# Tuning a nanobody against an Agromyces NTF2 family protein

The target is a nuclear transport factor 2 (NTF2) family protein from Agromyces.

Target sequence: MNRNSTTSEHPVVAKAMEAMAAHDARSLAALFADLGSVEDENERHIGARAIRRWFAATPPIEHELLREYAFGPEVELVARAHGDYPQSPLSFRYRFTIDGERIRTLRISLL

Starting nanobody, numbered sequentially along the chain: QVQLQESGGGLVQAGGSLRLTCALSERTSSIIILGWFRQPPGKEREFVASLNAGDGSTHYTDSVKGRFTISRDNAENTLYLQMNSLKTEDTAVYYCAALAYDSDDDDYYVDYWGQGTQVTVSS

Predicted complex (target, then binder):
Amino acid sequence: MNRNSTTSEHPVVAKAMEAMAAHDARSLAALFADLGSVEDENERHIGARAIRRWFAATPPIEHELLREYAFGPEVELVARAHGDYPQSPLSFRYRFTIDGERIRTLRISLL
Amino acid sequence: QVQLQESGGGLVQAGGSLRLTCALSERTSSIIILGWFRQPPGKEREFVASLNAGDGSTHYTDSVKGRFTISRDNAENTLYLQMNSLKTEDTAVYYCAALAYDSDDDDYYVDYWGQGTQVTVSS
Repeated sequence: MNRNSTTSEHPVVAKAMEAMAAHDARSLAALFADLGSVEDENERHIGARAIRRWFAATPPIEHELLREYAFGPEVELVARAHGDYPQSPLSFRYRFTIDGERIRTLRISLL
Repeated sequence: QVQLQESGGGLVQAGGSLRLTCALSERTSSIIILGWFRQPPGKEREFVASLNAGDGSTHYTDSVKGRFTISRDNAENTLYLQMNSLKTEDTAVYYCAALAYDSDDDDYYVDYWGQGTQVTVSS
């Protein structure tokens, strides 16, 4: 049992992962602050509409959470992603910056 | 392992300035994020400022934005918190903190904390 999950200190991160698992772009985008952004593949997607478009275009991926840490407003998750892409599975780093109860930024990079 | 030692706390009048210093000692660890937290009297420890060791980005809690500056001197392996325009509500024990990879567990992030230094701001 993983009681030491750092996402419990910032519940919005758990909600984001839940929305991603459900492939629910509307719910995911709603968790971001005004003009919040996602940076993925060196492209920035700013605001709710851009974030919805970005995530809706992403194929469903199953995540296996490997590690998670919180440090002030910063949360980092490392997850193994299983999906239809070259060299699956690959590990990705998800870096959240939290602003109150909302996500200011999410940066996704390959390990 | 990372060891952290704060200094520079003390008594200062409102409107004054202090610079906190955190000496870093790391052995077989890679620091990811450095930061300052504070614990005001009778309250829970709260975030003040952070500095990402990889890209240098900084973050501040709203109540200190424009007044406090976090910075790092890599040559002296030292983290600073410059505190200007101090207010009585800044009174707290200030802690230096680091998130790092421990050399004995490369897949494991560990939080390291200093002992704290008292800052008291009088009106």

Every structure and outcome here is a computed prediction, with no binding measured.

## 1. L34Y+V110I

Does L34Y+V110I retain, exceed or fall short of the starting nanobody's binding?

Prediction: It roughly retains it. Binder residue 34, in CDR1, only grazes target F71 as either leucine or tyrosine. In CDR3, residue 110 loses a faint contact with target Y69. The starting design remains the parent sequence.

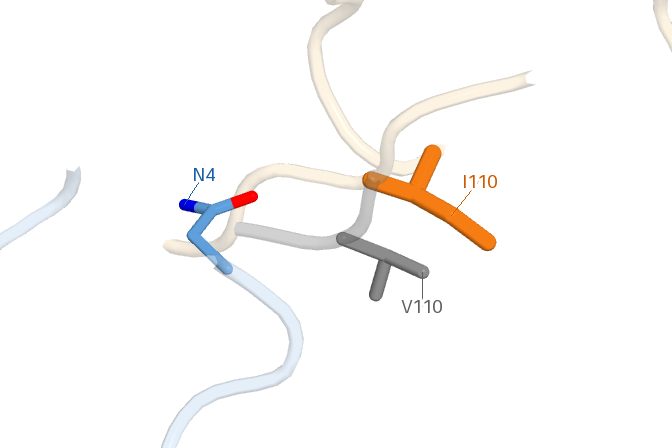
V110I near target N4, with the old side chain gray, the new one orange and the target blue. Here and below, any dashes link polar atoms that lie close in one sampled model; the description keeps to bonds found in a majority of the models.

## 2. Y101I

If we swap in Y101I, does the binder hold the target any differently?

Prediction: Not really. Binder Y101, in CDR3, only brushes target R67, so there is probably little to lose when isoleucine drops that contact. The substitution is not kept.

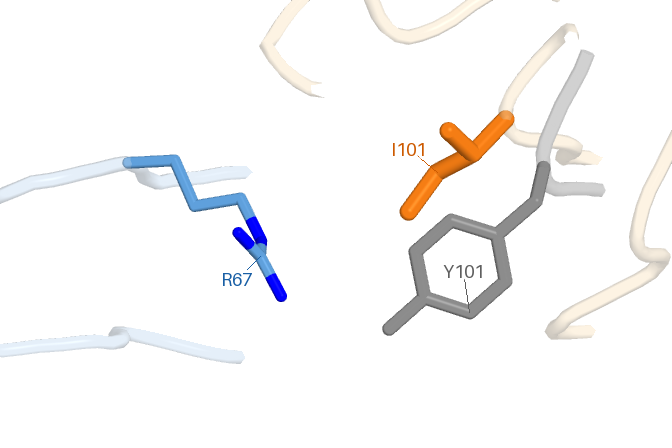
Y101I beside target R67.

## 3. I33A+Y101R

How does I33A+Y101R compare with the parent sequence?

Prediction: It probably underperforms. Binder I33, in CDR1, rests against target F71 and E74, and alanine would cover less of them. Arginine at 101 could also repel target R67. With no reliable pose for this candidate, both explanations are tentative.

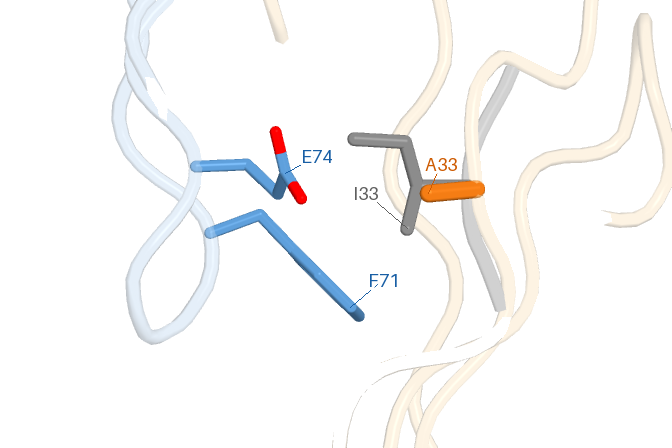
I33A laid onto the parent's pose, with target F71 and E74.

## 4. I33T

What is the net effect of I33T on binding?

Prediction: A net loss. Threonine keeps isoleucine's branching but is smaller and more polar, which may weaken packing against target F71 and E74 in this parent. The binder can no longer be placed with confidence.

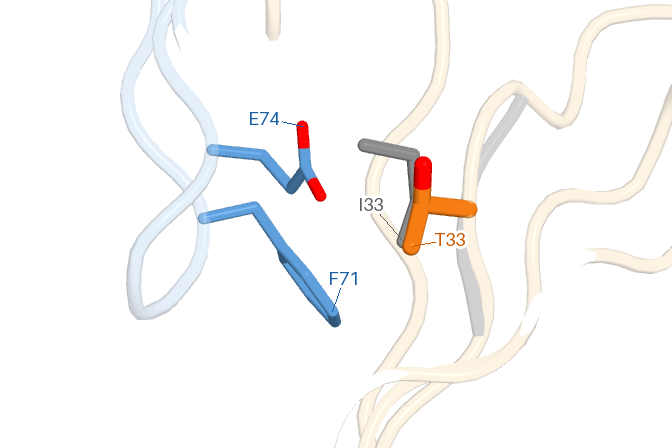
I33T laid onto the parent's pose, with target F71 and E74.

## 5. A97F+Y109V

What affinity change is expected for A97F+Y109V?

Prediction: A large decrease. In the parent's CDR3, A97 sits against target F71, while Y109 leans on target Y69 and hydrogen-bonds to E76. Phenylalanine may crowd the first site, and valine cannot make that hydrogen bond. No dependable pose emerges, and either change could be responsible.

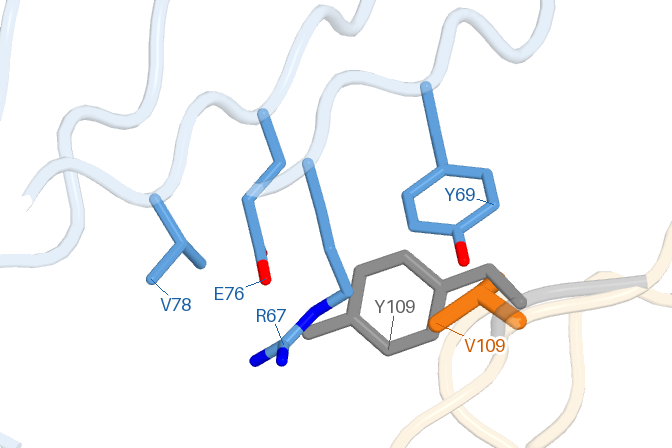
Y109V laid onto the parent's pose, with target R67, Y69, E76 and V78.

## 6. I33A+Y109E

Does I33A+Y109E match, beat or fall short of the parent's binding?

Prediction: It falls short. Alanine trims the side chain facing target F71, and glutamate puts a negative charge where tyrosine bonded to acidic target E76. Either could hurt, but the pose is too uncertain to say.

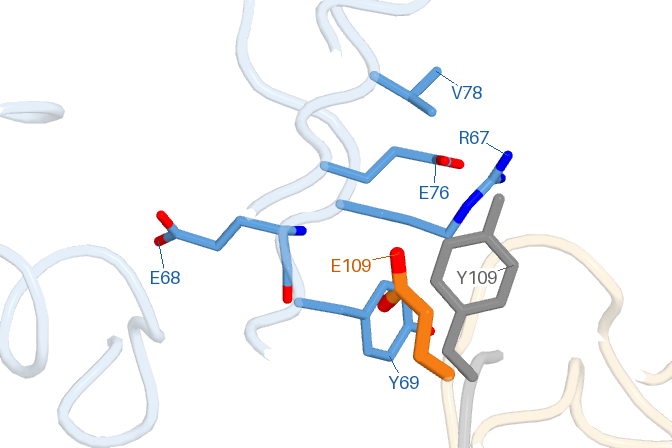
Y109E laid onto the parent's pose, with target R67, E68, Y69 and E76.

## 7. S29D+N52Y

Does S29D+N52Y change the binder's hold?

Prediction: Yes, it holds on better. In CDR2, N52 hardly reaches target R95, whereas tyrosine lies against both R95 and E74, its broad ring offering more surface to those side chains. Binder residue 29, in CDR1, makes no lasting contact in either form. N52Y is thus the likelier contributor, though it is not tested alone. This candidate becomes the parent sequence.

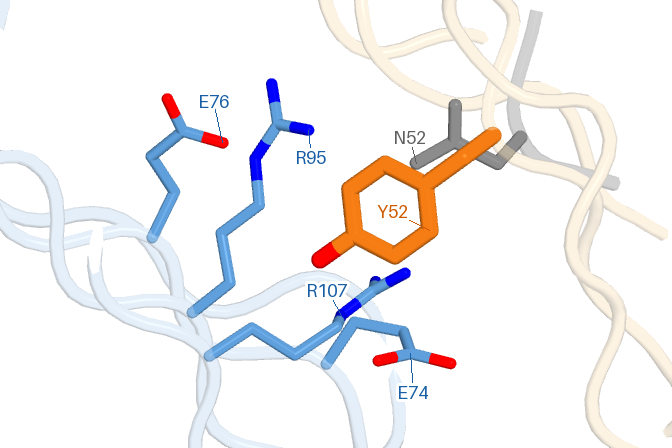
N52Y with target E74, E76, R95 and R107.

## 8. G35S

How does G35S fare against the new parent sequence?

Prediction: It probably does worse. Glycine at this CDR1 position only skims target F71, while serine presses against it. Elsewhere, binder D55 loses a salt bridge to target R107. The F71 ring may need the room that glycine leaves.

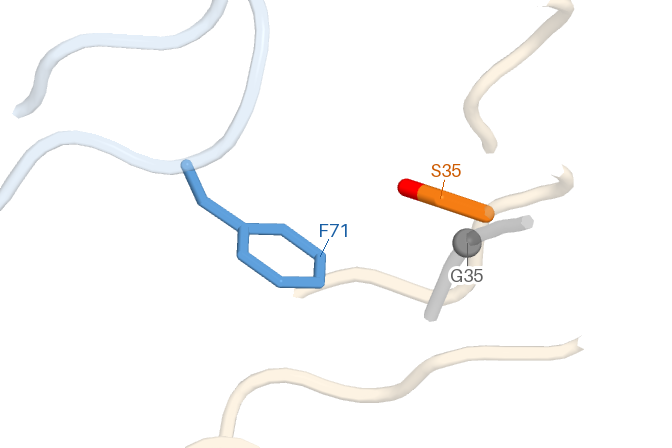
G35S beside target F71.

## 9. S50N+Y101R

What is the net effect of S50N+Y101R?

Prediction: A net loss in binding. Binder S50, in CDR2, hydrogen-bonds to target E74, but the longer asparagine merely rests against it. Arginine at 101 gives up light contacts with target R67, E76 and R93, and binder K65 ends up near target R104, pairing positive charges. Any of these could contribute.

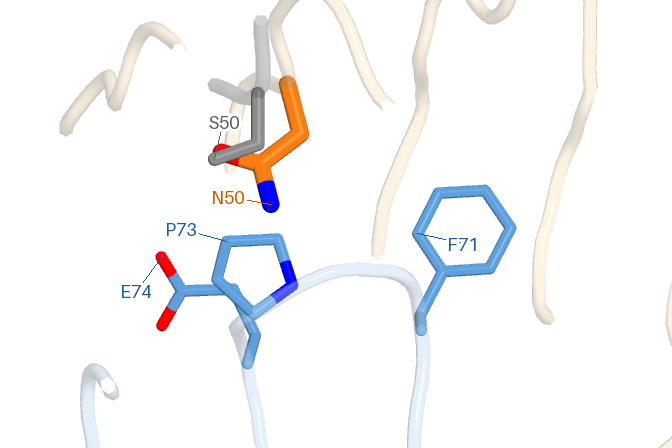
S50N with target F71, P73 and E74.

## 10. L99A+Y109K

How is affinity expected to change with L99A+Y109K?

Prediction: It decreases. Alanine at CDR3 position 99 still touches target Y69 and F71. Lysine forms a salt bridge with target E76, but loses tyrosine's contacts with R67 and E68 and sits near the target's positive R93 and R95. The pose shifts and CDR2 loses contacts, suggesting that the new charge pair cannot make up for the disruption.

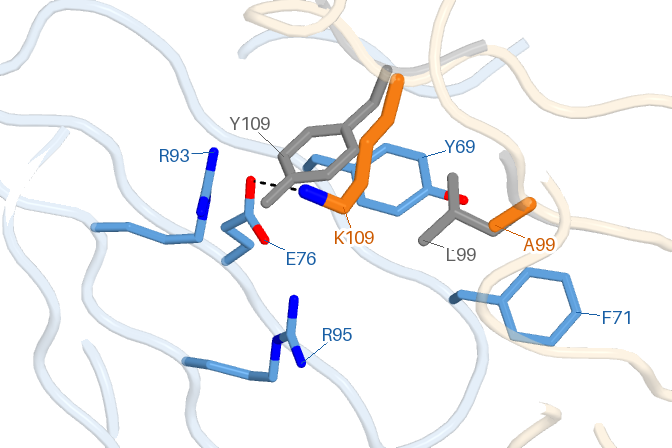
L99A+Y109K, with the old binder laid onto the new pose, beside target Y69, F71, E76, R93 and R95.

## 11. L99V

Does L99V retain, exceed or fall short of the parent's binding?

Prediction: It exceeds it by a wide margin. Valine meets the same target rings as leucine, Y69 and F71, while binder S50 trades its hydrogen bond to target E74 for packing against F71. The contacts alone do not explain so large a gain; perhaps the shorter side chain lets the rings seat more snugly. L99V joins the parent sequence.

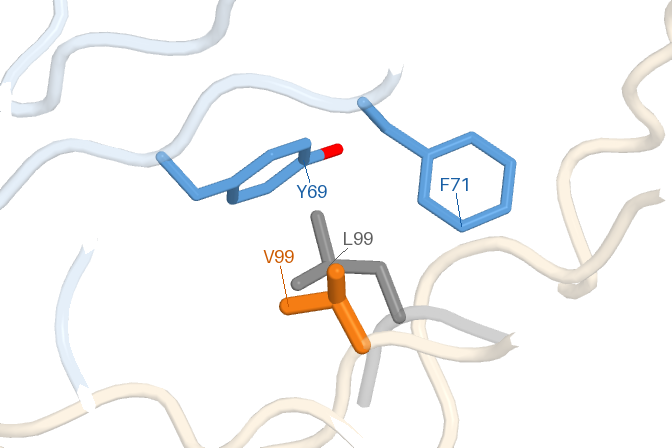
L99V with target Y69 and F71.

## 12. S50R

With S50R swapped in, does the binder grip any differently?

Prediction: Yes, its grip weakens. Arginine keeps serine's contact with target F71 and adds a salt bridge to E74, but binder S57 loses a hydrogen bond to target R107. Bulk beside F71 may cost more than the charge pair returns.

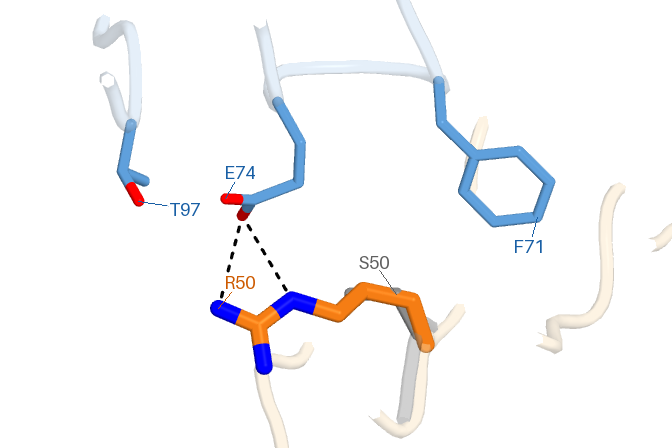
S50R with target F71, E74 and T97.

## 13. I33E+G35S

How does I33E+G35S measure up to the parent sequence?

Prediction: It probably does far worse. The binder adopts a different pose. Residue 33 leaves target Y69, F71 and E74 for a salt bridge with target R44, and residue 35 loses its light touch on F71. A charge is plausibly hard to bury against those rings, though G35S is also unfavorable alone in candidate 8.

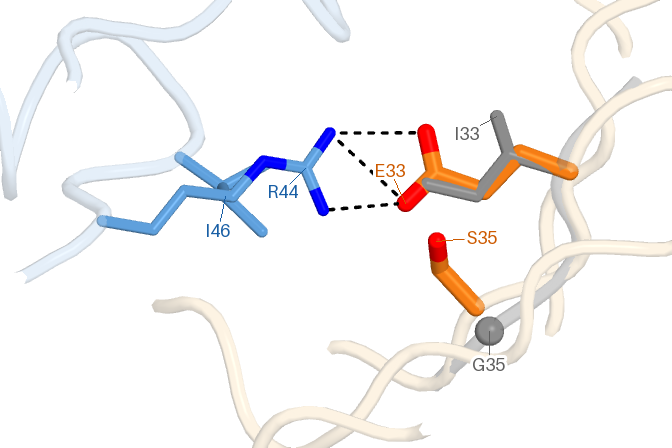
I33E+G35S, with the old binder laid onto the new pose, beside target R44 and I46.

## 14. I32V+I33T

What is the net effect on binding of I32V+I33T?

Prediction: A net gain. In CDR1, V32 maintains the contact with target Y69, while T33 keeps Y69 and F71 but lets go of E74. Binder Y52 moves its hydrogen bond from target E74 to E76, and binder D55 switches its salt bridge from target R107 to R95.

The smaller side chains may let CDR2 settle differently. I33T alone loses in candidate 4, so its effect seems to depend on I32V, the substitutions adopted since, or both. The pair enters the parent sequence.

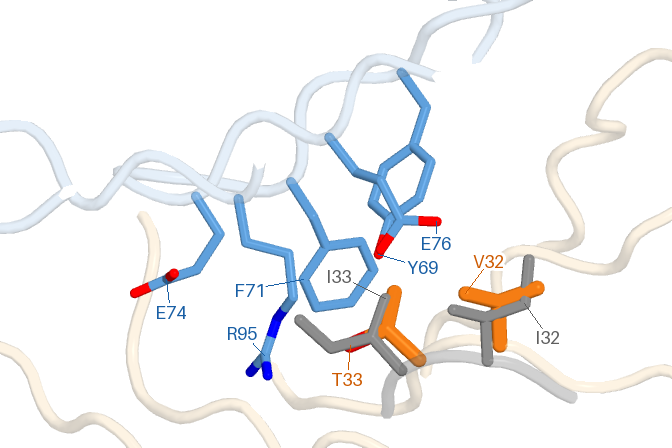
I32V+I33T with target Y69, F71, E74, E76 and R95.

## 15. D55G+V99I

What affinity change is expected from D55G+V99I?

Prediction: A steep decrease. Glycine removes the salt bridge from CDR2 to target R95. Isoleucine still meets target Y69 and F71, but binder F47 comes away from F71 and binder Y52 from target E76. Both the missing charge and the added bulk may matter.

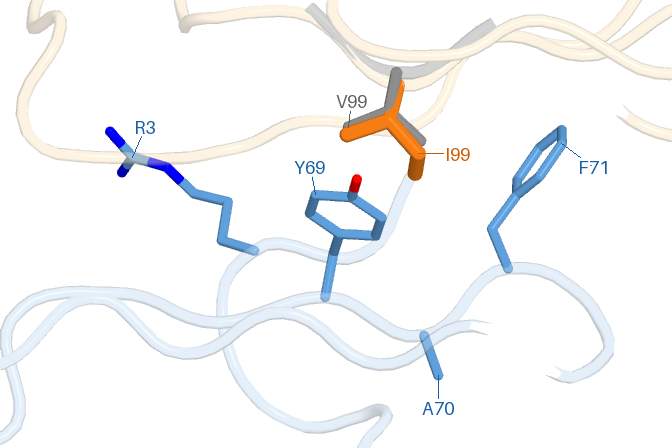
V99I with target R3, Y69, A70 and F71.

## 16. L34G+A97P

Does L34G+A97P keep, surpass or fall short of the parent's binding?

Prediction: It falls far short. Binder L34 only grazes target F71, while A97 packs against it. Glycine removes a side chain that usually supports the nanobody core, and proline can disrupt a strand. The fold may suffer, though there is no trustworthy pose to check.

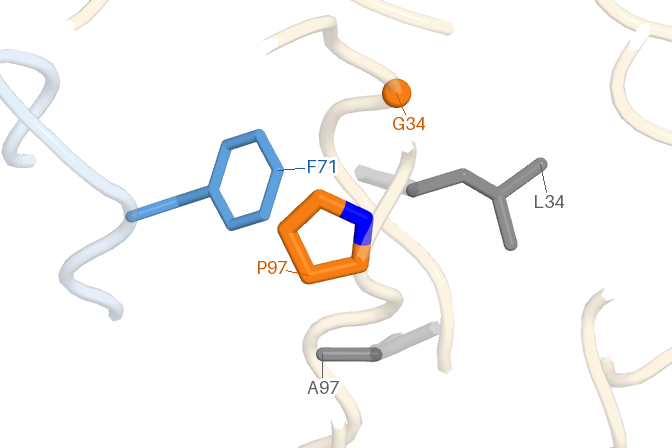
L34G+A97P beside target F71.

## 17. V99A

Does V99A alter the binder's hold?

Prediction: Yes, it holds far less well. Alanine still touches target Y69 and F71, but with less hydrophobic surface. Binder T33 exchanges packing for a hydrogen bond to Y69, and binder Y52 stops packing against target E76. Since leucine also trails valine, this site appears to favor an intermediate size.

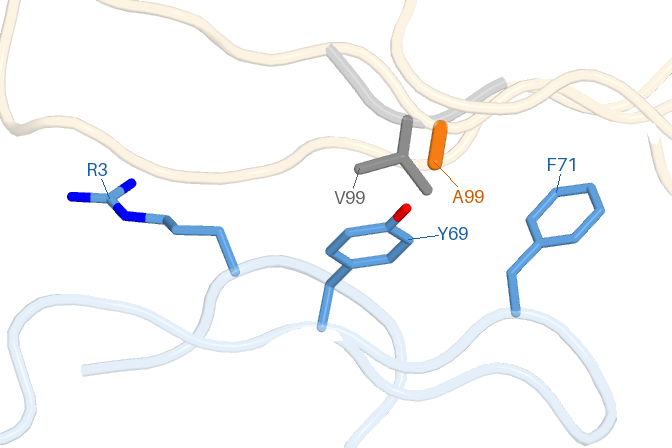
V99A with target R3, Y69 and F71.

## 18. Y101I

How does Y101I compare with the current parent sequence?

Prediction: It probably matches it. Binder Y101 now rests against target R67, and isoleucine reduces that to a glancing contact. As in candidate 2, the ring seems dispensable, and the parent stays unchanged.

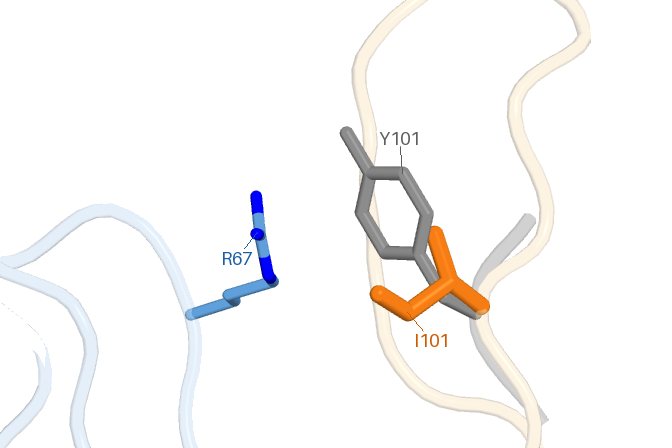
Y101I beside target R67.

## 19. V99L+Y109E

What is the net effect of V99L+Y109E?

Prediction: A heavy loss in binding. Leucine undoes the favorable change beside target Y69 and F71. Glutamate removes the ring that lies along target R67, E68 and Y69, and may repel E76. No convincing pose is found, so each substitution's share is unclear.

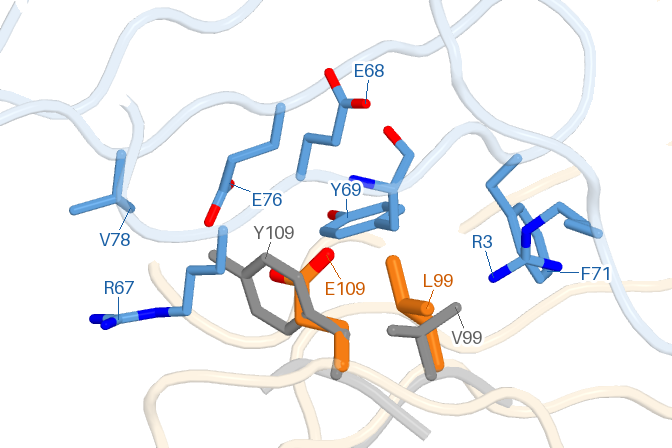
V99L+Y109E laid onto the parent's pose, with target R67, E68, Y69, F71 and E76.

## What this target wants from a binder

The best design is candidate 14, which carries S29D+I32V+I33T+N52Y+L99V. It has a confidently modelled interface and is predicted to bind far better than the start.

Final sequence: QVQLQESGGGLVQAGGSLRLTCALSERTDSIVTLGWFRQPPGKEREFVASLYAGDGSTHYTDSVKGRFTISRDNAENTLYLQMNSLKTEDTAVYYCAAVAYDSDDDDYYVDYWGQGTQVTVSS

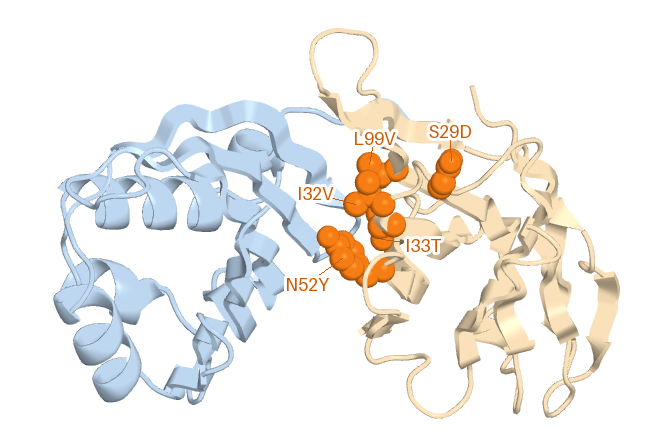
The final complex, with the target pale blue, the binder pale orange and side chains that differ from the start as orange spheres.

The predictions favor a close fit around target Y69 and F71. The binder supplies it with compact V32, T33, S50, A97 and V99, backed by framework aromatics F37 and F47. Valine at 99 is the clearest preference, while threonine at 33 succeeds only alongside other changes.

Around that patch, they favor binder tyrosines at 52 and 109, which combine packing with hydrogen bonds to target E76, and an aspartate at 55 facing target R95. Support for these comes from modelled contacts and paired substitutions. Binder position 101 accepts either tyrosine or isoleucine.

The predictions argue against enlarging binder G35 or S50, or using alanine or leucine at 99. Less directly, they disfavor alanine or glutamate at 33, phenylalanine or proline at 97, and valine or a charged residue at 109. A new salt bridge appears to be a poor trade when it disturbs the packing around the target's aromatic rings.